Replacements in a nanobody against a Taibaiella MORN repeat protein

The surface this nanobody covers on its target, a MORN repeat protein from Taibaiella, is a set of strands bearing aromatic, aliphatic and charged side chains, bordered by loops with several acidic residues. All structures and outcomes here are computed rather than measured, and each change in binding reflects how a structure prediction model rates that variant's interface.

Target sequence: MGWNSIKYLLLLATLSGCLVALGQTKKTKPVKKEPEDSLNRTDERKQKQGTWFYRHEALRGEPAYSEFGNYKDDRKTGRWIKLDGENRLVSIENFSRGVLNGESQYYEEGKLTCIGTYRGLNPDNKVDSIWVTDPLSDQEVMVVVPSERGTMKHGLWRYYDARTGQLTREEEYQVDDLIFKKDFQYVTHTDSLRLKQRIDNMPHNRKTKSPERKVKSNIY

Starting nanobody: QVQLQESGGGLVQAGGSLRLSCAASRSLFSANFMNWYRQPPGMQRELVATISDGGLTAYADSVKGRFTISRDRARNTVYLQMNSLKPEDTGVYYCNALLISLASGTVDNYWGQGTQVTVSS

Co-folded model of the target and the binder:
């Protein structure tokens, strides 16, 4: 008899209600409710609610971009879309309770370069539980992770050549650990290193400090 | 082919008003967002106002309270009512339509050719 992740989810649901406070936007308007037909609404508690649209104009060589999606109680929820200054896709990300959770898609000049999966930790709890598979024994074990980590790579990560649309690299993560990789479009160790470097320099990857792990590699 | 056509620009004194129109082809009027941008002389294009397919609106801080975006679904037209105009509102105003397909991960992005707005003195 093993623990069932459904039981942990049910237990966690009974304790939701922790406040992630107050990403309040300072307003110059009087204290009145915005009309219900406005984007960028805050409620009477100064919490962001509903559909939000941000436009960040170009400044000092930084390019313009837009982003939009939904908030619930100051937390990003559901799909969030980012566009560049030419209104081409940059990313489609999924959020739960303010953290990345589920599938994310990343684009360069409007062309898909990455599809990956995040496991978002419940910020209303001190810890969260994740089922992982030991790659050597194939046994499933439950790992307890502090929720303050926010989100982690967990599942498949696929990378594409923006010009051709061809799959170039496939990775699998568990709890930010790279456990498997496969390269499709290289013939030398140098080519594999260049691909890795390009992937590491993608904007969504540059802030990750995951250590390198030993992984299986397949060469085609 | 012209799929967005702006009109209503011109010369106006400071403090005056103008109403811009953007006639859209029927296929574009279901866009996720219809937008007004402007390009001031010698500067980069900037977003002025947006209206979602659900009728939700937002504005740049520099125009809040003075500009109003609206749509007329029967005429497939989006409007920008510009009141209390200032010389810094001078520029070419562009209509823009964004059709976003989340299933395919594509954005169809259409621009009109622009209409000049000049606010004197």
């Amino acid at each position: 008899m093993g623990w069932n992740s459904i039981k942990y989810l049910l237990l966690l649901a009974t304790l939701s209600g922790c406040l992630v406070a107050l990403g309040q936007t300072k307003k110059t308007k009087p204290v009145k409710k915005e009309p219900e037909d406005s984007l960028n609404r805050t409620d009477e508690r100064k919490q962001k609610q509903g559909t939000w649209f941000y436009r960040h104009e170009a400044l000092r060589g930084e390019p313009a971009y837009s982003e939009f999606g939904n908030y619930k109680d100051d937390r990003k929820t559901g799909r969030w879309i980012k566009l560049d200054g030419e209104n081409r896709l940059v990313s489609i990300e999924n959020f739960s309770r303010g953290v990345l959770n589920g599938e994310s898609q990343y684009y360069e000049e409007g062309k898909l370069t990455c599809i990956g999966t995040y496991r978002g930790l419940n910020p209303d709890n001190k810890v969260d539980s994740i089922w992982v598979t030991d790659p050597l024994s194939d046994q499933e074990v439950m790992v307890v992770v502090p929720s303050e980590r926010g989100t982690m790579k967990h599942g498949l990560w696929r990378y594409y050549d923006a010009r051709t649309g061809q799959l170039t690299r496939e990775e699998e993560y568990q709890v930010d650990d790279l456990i498997f990789k496969k390269d499709f479009q290289y013939v030398t160790h140098t080519d594999s290193l260049r691909l890795k470097q390009r992937i590491d320099n993608m904007p969504h990857n540059r802030k990750t400090k995951s250590p390198e792990r030993k992984v299986k590699s397949n060469i085609y | 082919q012209v799929q967005l056509q702006e009109s209503g620009g011109g010369l106006v004194q400071a403090g005056g008003s103008l109403r811009l129109s953007c006639a859209a082809s029927r296929s574009l009027f279901s866009a996720n967002f219809m937008n007004w941008y402007r390009q001031p002389p010698g500067m980069q294009r900037e977003l002025v106002a947006t209206i979602s397919d659900g009728g939700l609106t937002a504005y740049a801080d520099s125009v809040k309270g003075r500009f109003t975006i609206s749509r007329d679904r029967a005429r497939n037209t989006v409007y920008l009512q510009m009141n209390s105009l200032k010389p810094e509102d001078t520029g070419v105003y562009y209509c823009n339509a964004l059709l976003i397909s989340l299933a395919s991960g594509t954005v169809d992005n259409y621009w009109g050719q622009g209409t000049q707005v000049t606010v004197s003195s």

Numbering runs sequentially along each chain, without an antibody numbering scheme. At the start, the binder's CDR1 residue F33 rests on target F53 and F68, and its framework residue L47 on target F53 and R55. CDR2 lies along the target's D37–L39 loop, while CDR3 reaches from F68 and I81 to the E86–L89 loop. Each round makes replacements in the binder and compares the result with the parent, the best design so far.

Round 1. What does L56K+N96K+I100F do to the starting design? Prediction: binding is much weaker. In the parent, CDR2's L56 lies against target D37, S38 and L39, while in CDR3, N96 grazes target N87 and I100 meets target F68. The variant cannot be placed reliably, so its contacts are unknown, and no one replacement can be blamed.

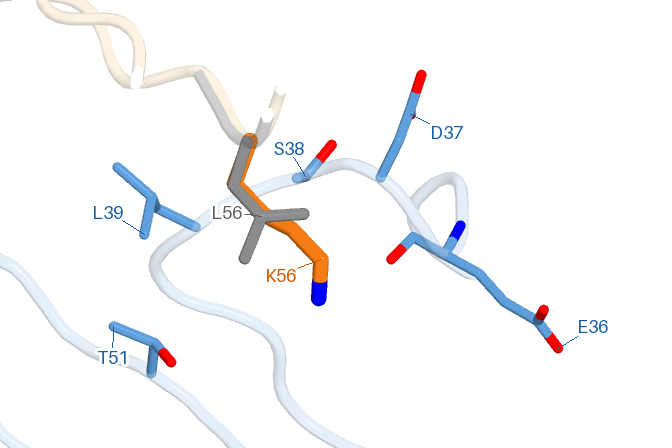
L56K laid onto the parent's pose near target E36, D37, S38, L39 and T51, with the old side chain gray, the new one orange and target residues blue. Throughout, dashed lines are the polar contacts of just the one model drawn; the text goes by what most predictions agree on, which may be fewer bonds.

Round 2. How does L56K fare alone? Prediction: it scores below the parent, though less severely than the triple replacement. Again no dependable pose emerges. Lysine might seem suited to the acidic target D37, but the result suggests that leucine's nonpolar packing beside target L39 matters more.

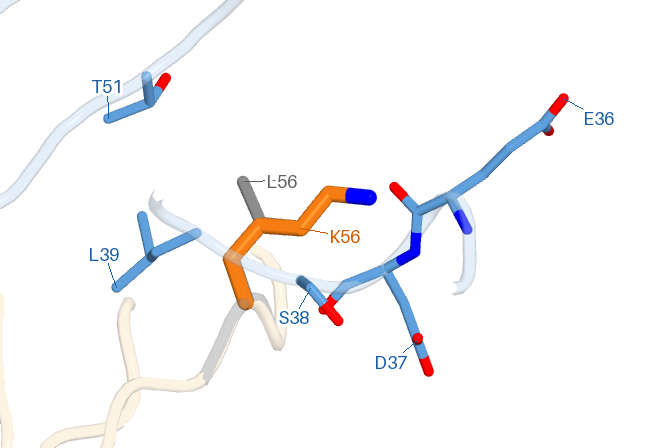
L56K laid onto the parent's pose, with target E36, D37, S38, L39 and T51.

Round 3. What follows from S52T in CDR2? Prediction: the replacement is expected to strengthen binding. Serine has no consistent contact with the target, whereas threonine packs against target L39. Its extra methyl group probably adds nonpolar contact while preserving the hydroxyl. This variant becomes the parent.

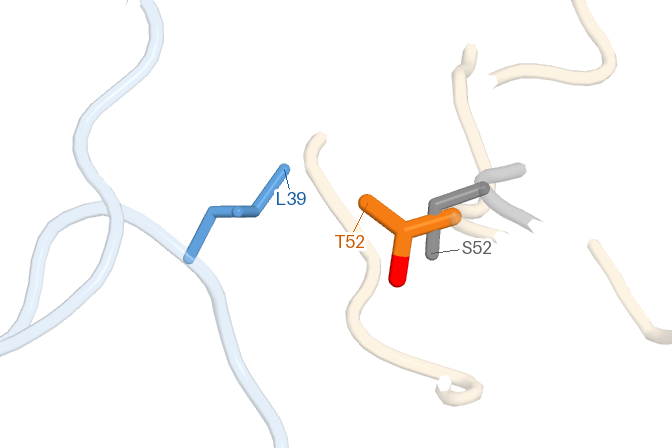
S52T beside target L39.

Round 4. How does F29I+T57M+G105W compare? Prediction: affinity decreases. CDR1 position 29 makes no lasting target contact with either side chain, and CDR2's M57 keeps the backbone hydrogen bonds that T57 makes with target D37 and L39. In CDR3, G105 only brushes target L89 and Y107, whereas W105 lies against target I92 and Q105. The binder shifts, and its L102 leaves target I81. These contacts do not single out a cause, and the parent stays.

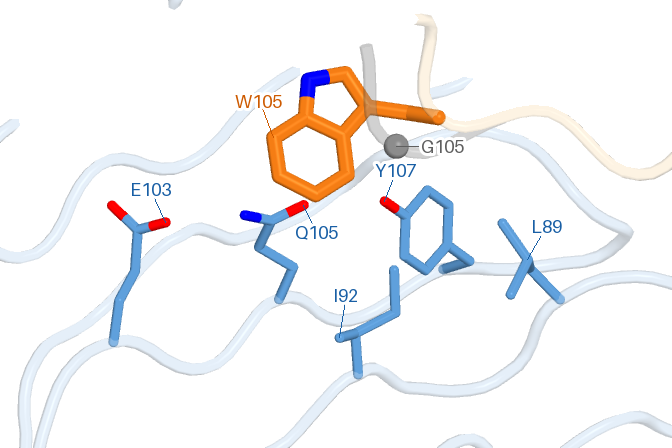
G105W among target L89, I92, E103, Q105 and Y107.

Round 5. What about G54E+T57M+G105W? Prediction: affinity increases. CDR2 position 54 has no stable target contact before or after. The pose moves, so M57 now forms backbone hydrogen bonds with target S38 and L39, and W105 spreads across target R79, I92, E103 and Q105. Binder N96 gains a hydrogen bond to target N87, and binder L98 and V107 gain packing on target L83 and I81, respectively. Binder T50, L56 and L102 lose their respective contacts with target F53, D37 and I81. Since round 4 shares two of these replacements, the difference lies with keeping F29, adding E54, or both, presumably through loop shape or positioning. All three replacements enter the parent.

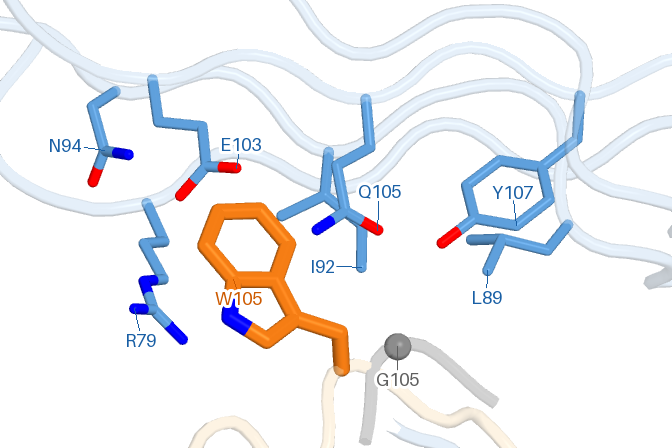
G105W with target R79, L89, I92, N94, E103, Q105 and Y107.

Round 6. Where does G55S+N96Q+L102P rank? Prediction: far below the parent, with no trustworthy pose. In the parent, CDR2's G55 skims target S38, N96 hydrogen-bonds to target N87, and CDR3's L102 both packs against target R79 and bonds to it through the backbone. Proline restricts the backbone and lacks an amide hydrogen, serine limits the turns open to glycine, and glutamine lengthens the side chain. Any of these could be responsible.

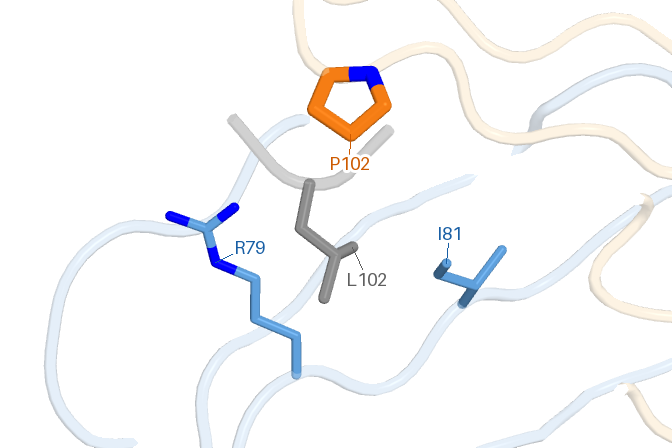
L102P laid onto the parent's pose near target R79 and I81.

Round 7. What is the effect of W105N? Prediction: binding is essentially unchanged. Asparagine gives up tryptophan's packing on target R79 and E103, but hydrogen-bonds to R79 and still touches target I92 and Q105. This largely polar patch apparently accepts a hydrogen bond in exchange for a broad ring. The parent keeps W105.

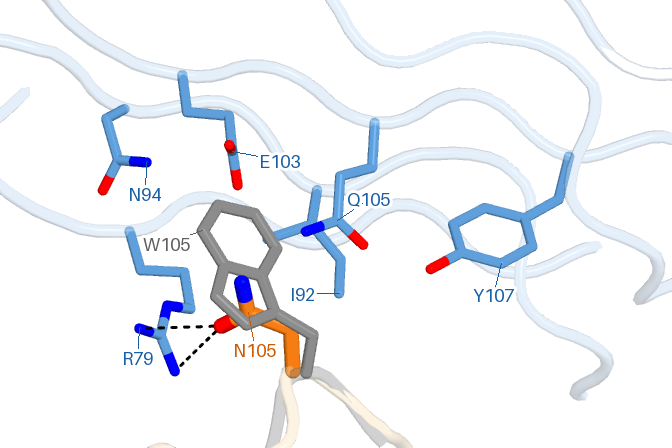
W105N with target R79, I92, N94, E103, Q105 and Y107.

Round 8. What happens with L98F+I100V+L102M in CDR3? Prediction: binding is sharply reduced. The parent sets L98 against target L83 and N87, I100 against target F68 and I81, and L102 against target R79. The variant's placement is too uncertain to give contacts. All three side chains remain hydrophobic, which suggests that size and shape matter here too.

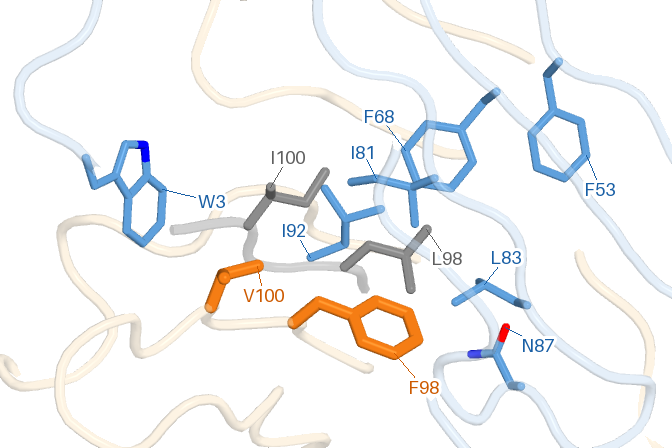
L98F and I100V with target W3, F53, F68, I81, L83, N87 and I92.

Round 9. How does the design respond to L56S+N96D+S104G? Prediction: affinity decreases greatly, and the model finds no convincing pose. Serine shortens the side chain that covers target S38 and L39, aspartate puts a charge on the partner of target N87, and glycine may loosen CDR3 at a position with no regular target contact. Their effects cannot be separated, although the loss is consistent with round 2.

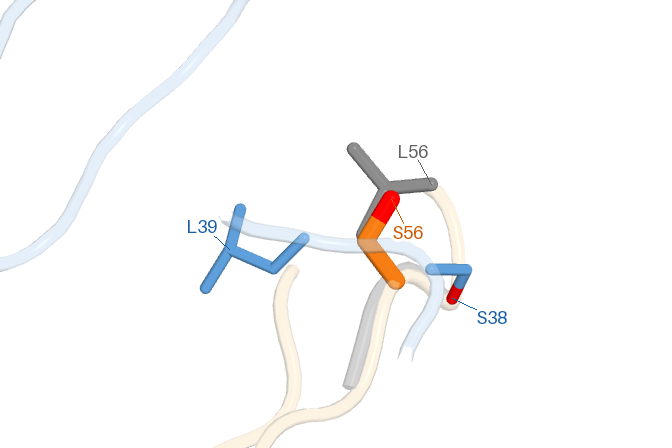
L56S laid onto the parent's pose beside target S38 and L39.

Round 10. What does Y59E in CDR2 bring? Prediction: weaker binding. Y59 rests on target E36 and makes a backbone hydrogen bond with target D37, whereas E59 forms a salt bridge with target K33. In the altered pose, binder L56 and M57 regain contacts with target D37, and M57 also meets K33, but binder N96 and W111 both lose target N87. The salt bridge apparently fails to repay the lost tyrosine contacts and the disturbance elsewhere.

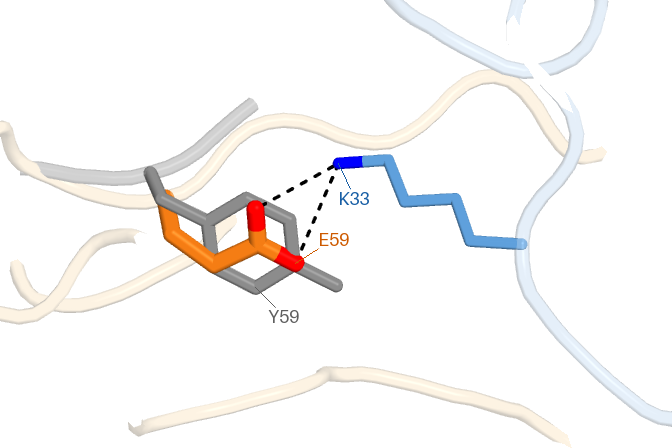
Y59E and target K33, with the old binder laid onto the new pose.

Round 11. How does I100F+S104E+N109T in CDR3 perform? Prediction: it scores below the parent. F100 touches target F68 and I81 just as isoleucine does, and position 104 still has no persistent target contact. T109 keeps the packing on target N87, but hydrogen-bonds to that residue's backbone where N109 bonds to the backbone of target E86. The pose shifts, yet the contacts are too similar to explain the loss.

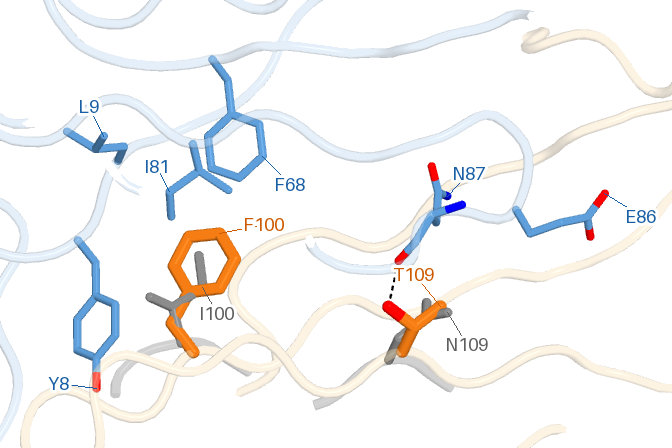
I100F and N109T with target Y8, L9, F68, I81, E86 and N87.

Round 12. What does L98F do by itself? Prediction: binding is much weaker. Phenylalanine keeps leucine's contact with target L83 but loses target N87. Binder Y37 and N96 also lose their hydrogen bonds to N87, and binder V107 parts from target I81. The ring seems too bulky for this tightly connected spot, and it could account for much of the loss in round 8.

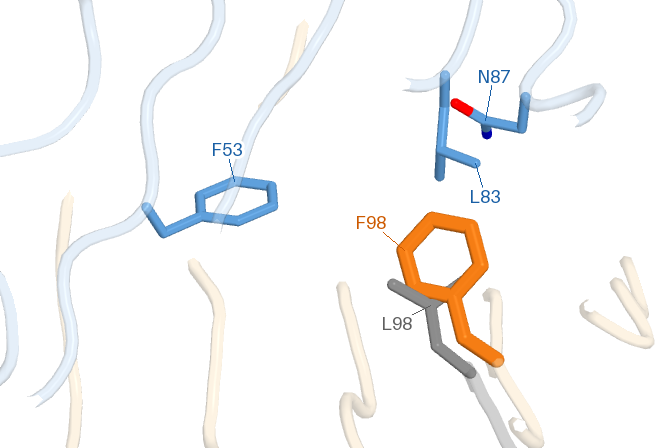
L98F with target F53, L83 and N87.

Round 13. How does Y59D compare with the parent? Prediction: binding is reduced. Aspartate loses tyrosine's contacts with target E36 and D37 and finds no steady partner. The binder moves, regaining the contact of its T50 with target F53, while its N96, L98 and V107 separate from target N87, L83 and I81, respectively. Together with round 10, this suggests that a negative charge is a poor substitute for tyrosine beside the acidic loop.

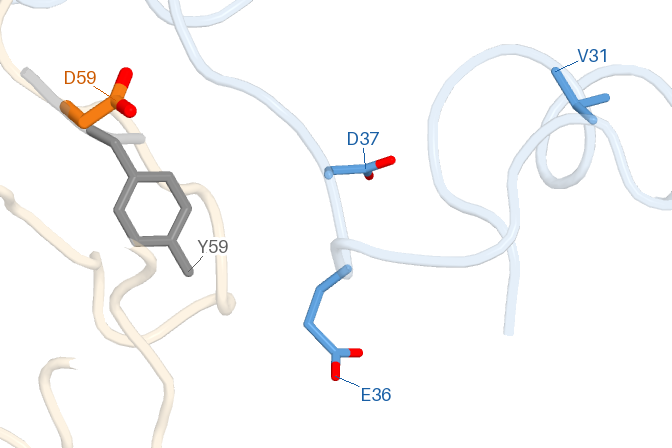
Y59D with target V31, E36 and D37.

Round 14. What results from F33Y+Y59T+N109T? Prediction: the combination is expected to weaken binding greatly. Y33 retains target F68 but trades F53 for R79 and I81. T59 only grazes target D37 and L39, losing tyrosine's hold on E36, and T109 no longer engages target E86 or N87. The pose changes, and binder L56 comes away from target S38. Several anchors are disturbed together, so the loss cannot be assigned to one.

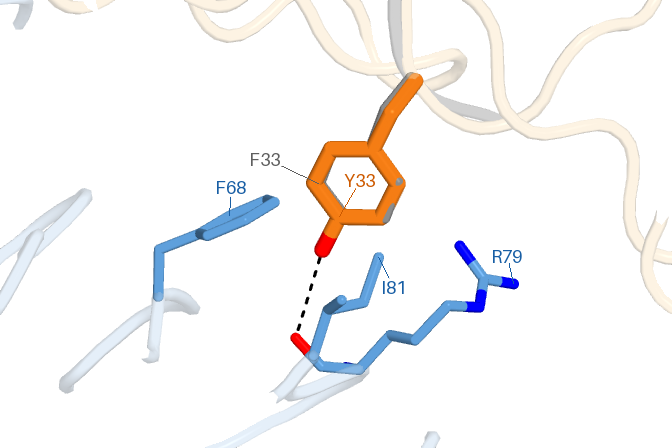
F33Y with target F68, R79 and I81, the old binder laid onto the new pose.

Round 15. What is the effect of S101N in CDR3? Prediction: binding is improved. Neither serine nor asparagine touches the target consistently, so the contacts offer no explanation. An influence on loop shape is possible but unproven. This variant becomes the parent.

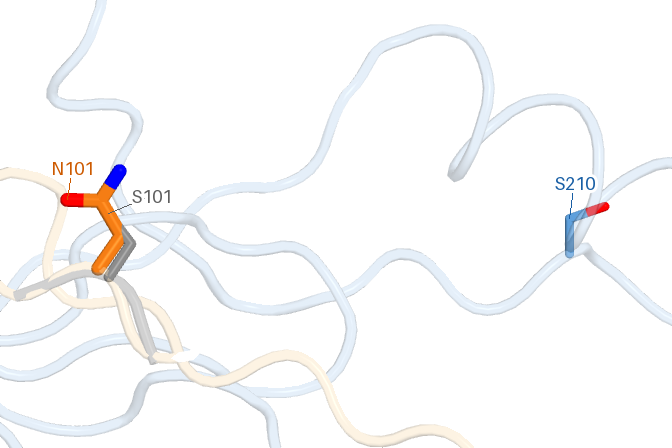
S101N shown with target S210.

The best design overall carries S52T+G54E+T57M+S101N+G105W. It scores far above the starting nanobody, and its modelled interface is confident.

Final nanobody: QVQLQESGGGLVQAGGSLRLSCAASRSLFSANFMNWYRQPPGMQRELVATITDEGLMAYADSVKGRFTISRDRARNTVYLQMNSLKPEDTGVYYCNALLINLASWTVDNYWGQGTQVTVSS

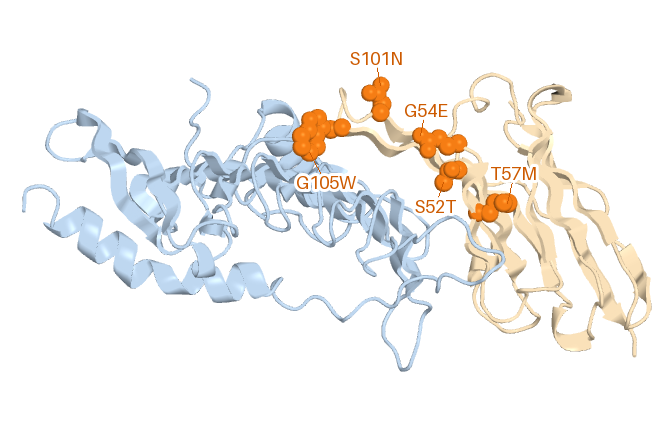
The whole final complex, with the target pale blue, the binder pale orange and side chains that differ from the start as orange spheres.

Along the target's E36–L39 loop, the predictions favor a binder that offers backbone hydrogen bonds from position 57, nonpolar contact with target L39 from T52 and L56, and tyrosine at 59. Over the target's F53, F68, I81 and L83, they favor the binder's aromatic F33 and aliphatic L47, L98, I100 and V107, with L102 beside target R79. Target N87 gathers hydrogen bonds from binder Y37, N96 and N109, so those polar groups are worth keeping. Binder position 105 accepts tryptophan or asparagine about equally, and asparagine is preferred to serine at 101 for reasons the contacts do not reveal. The clearest things to avoid, each predicted to weaken binding on its own, are lysine at 56, an acidic residue at 59 and, above all, phenylalanine at 98.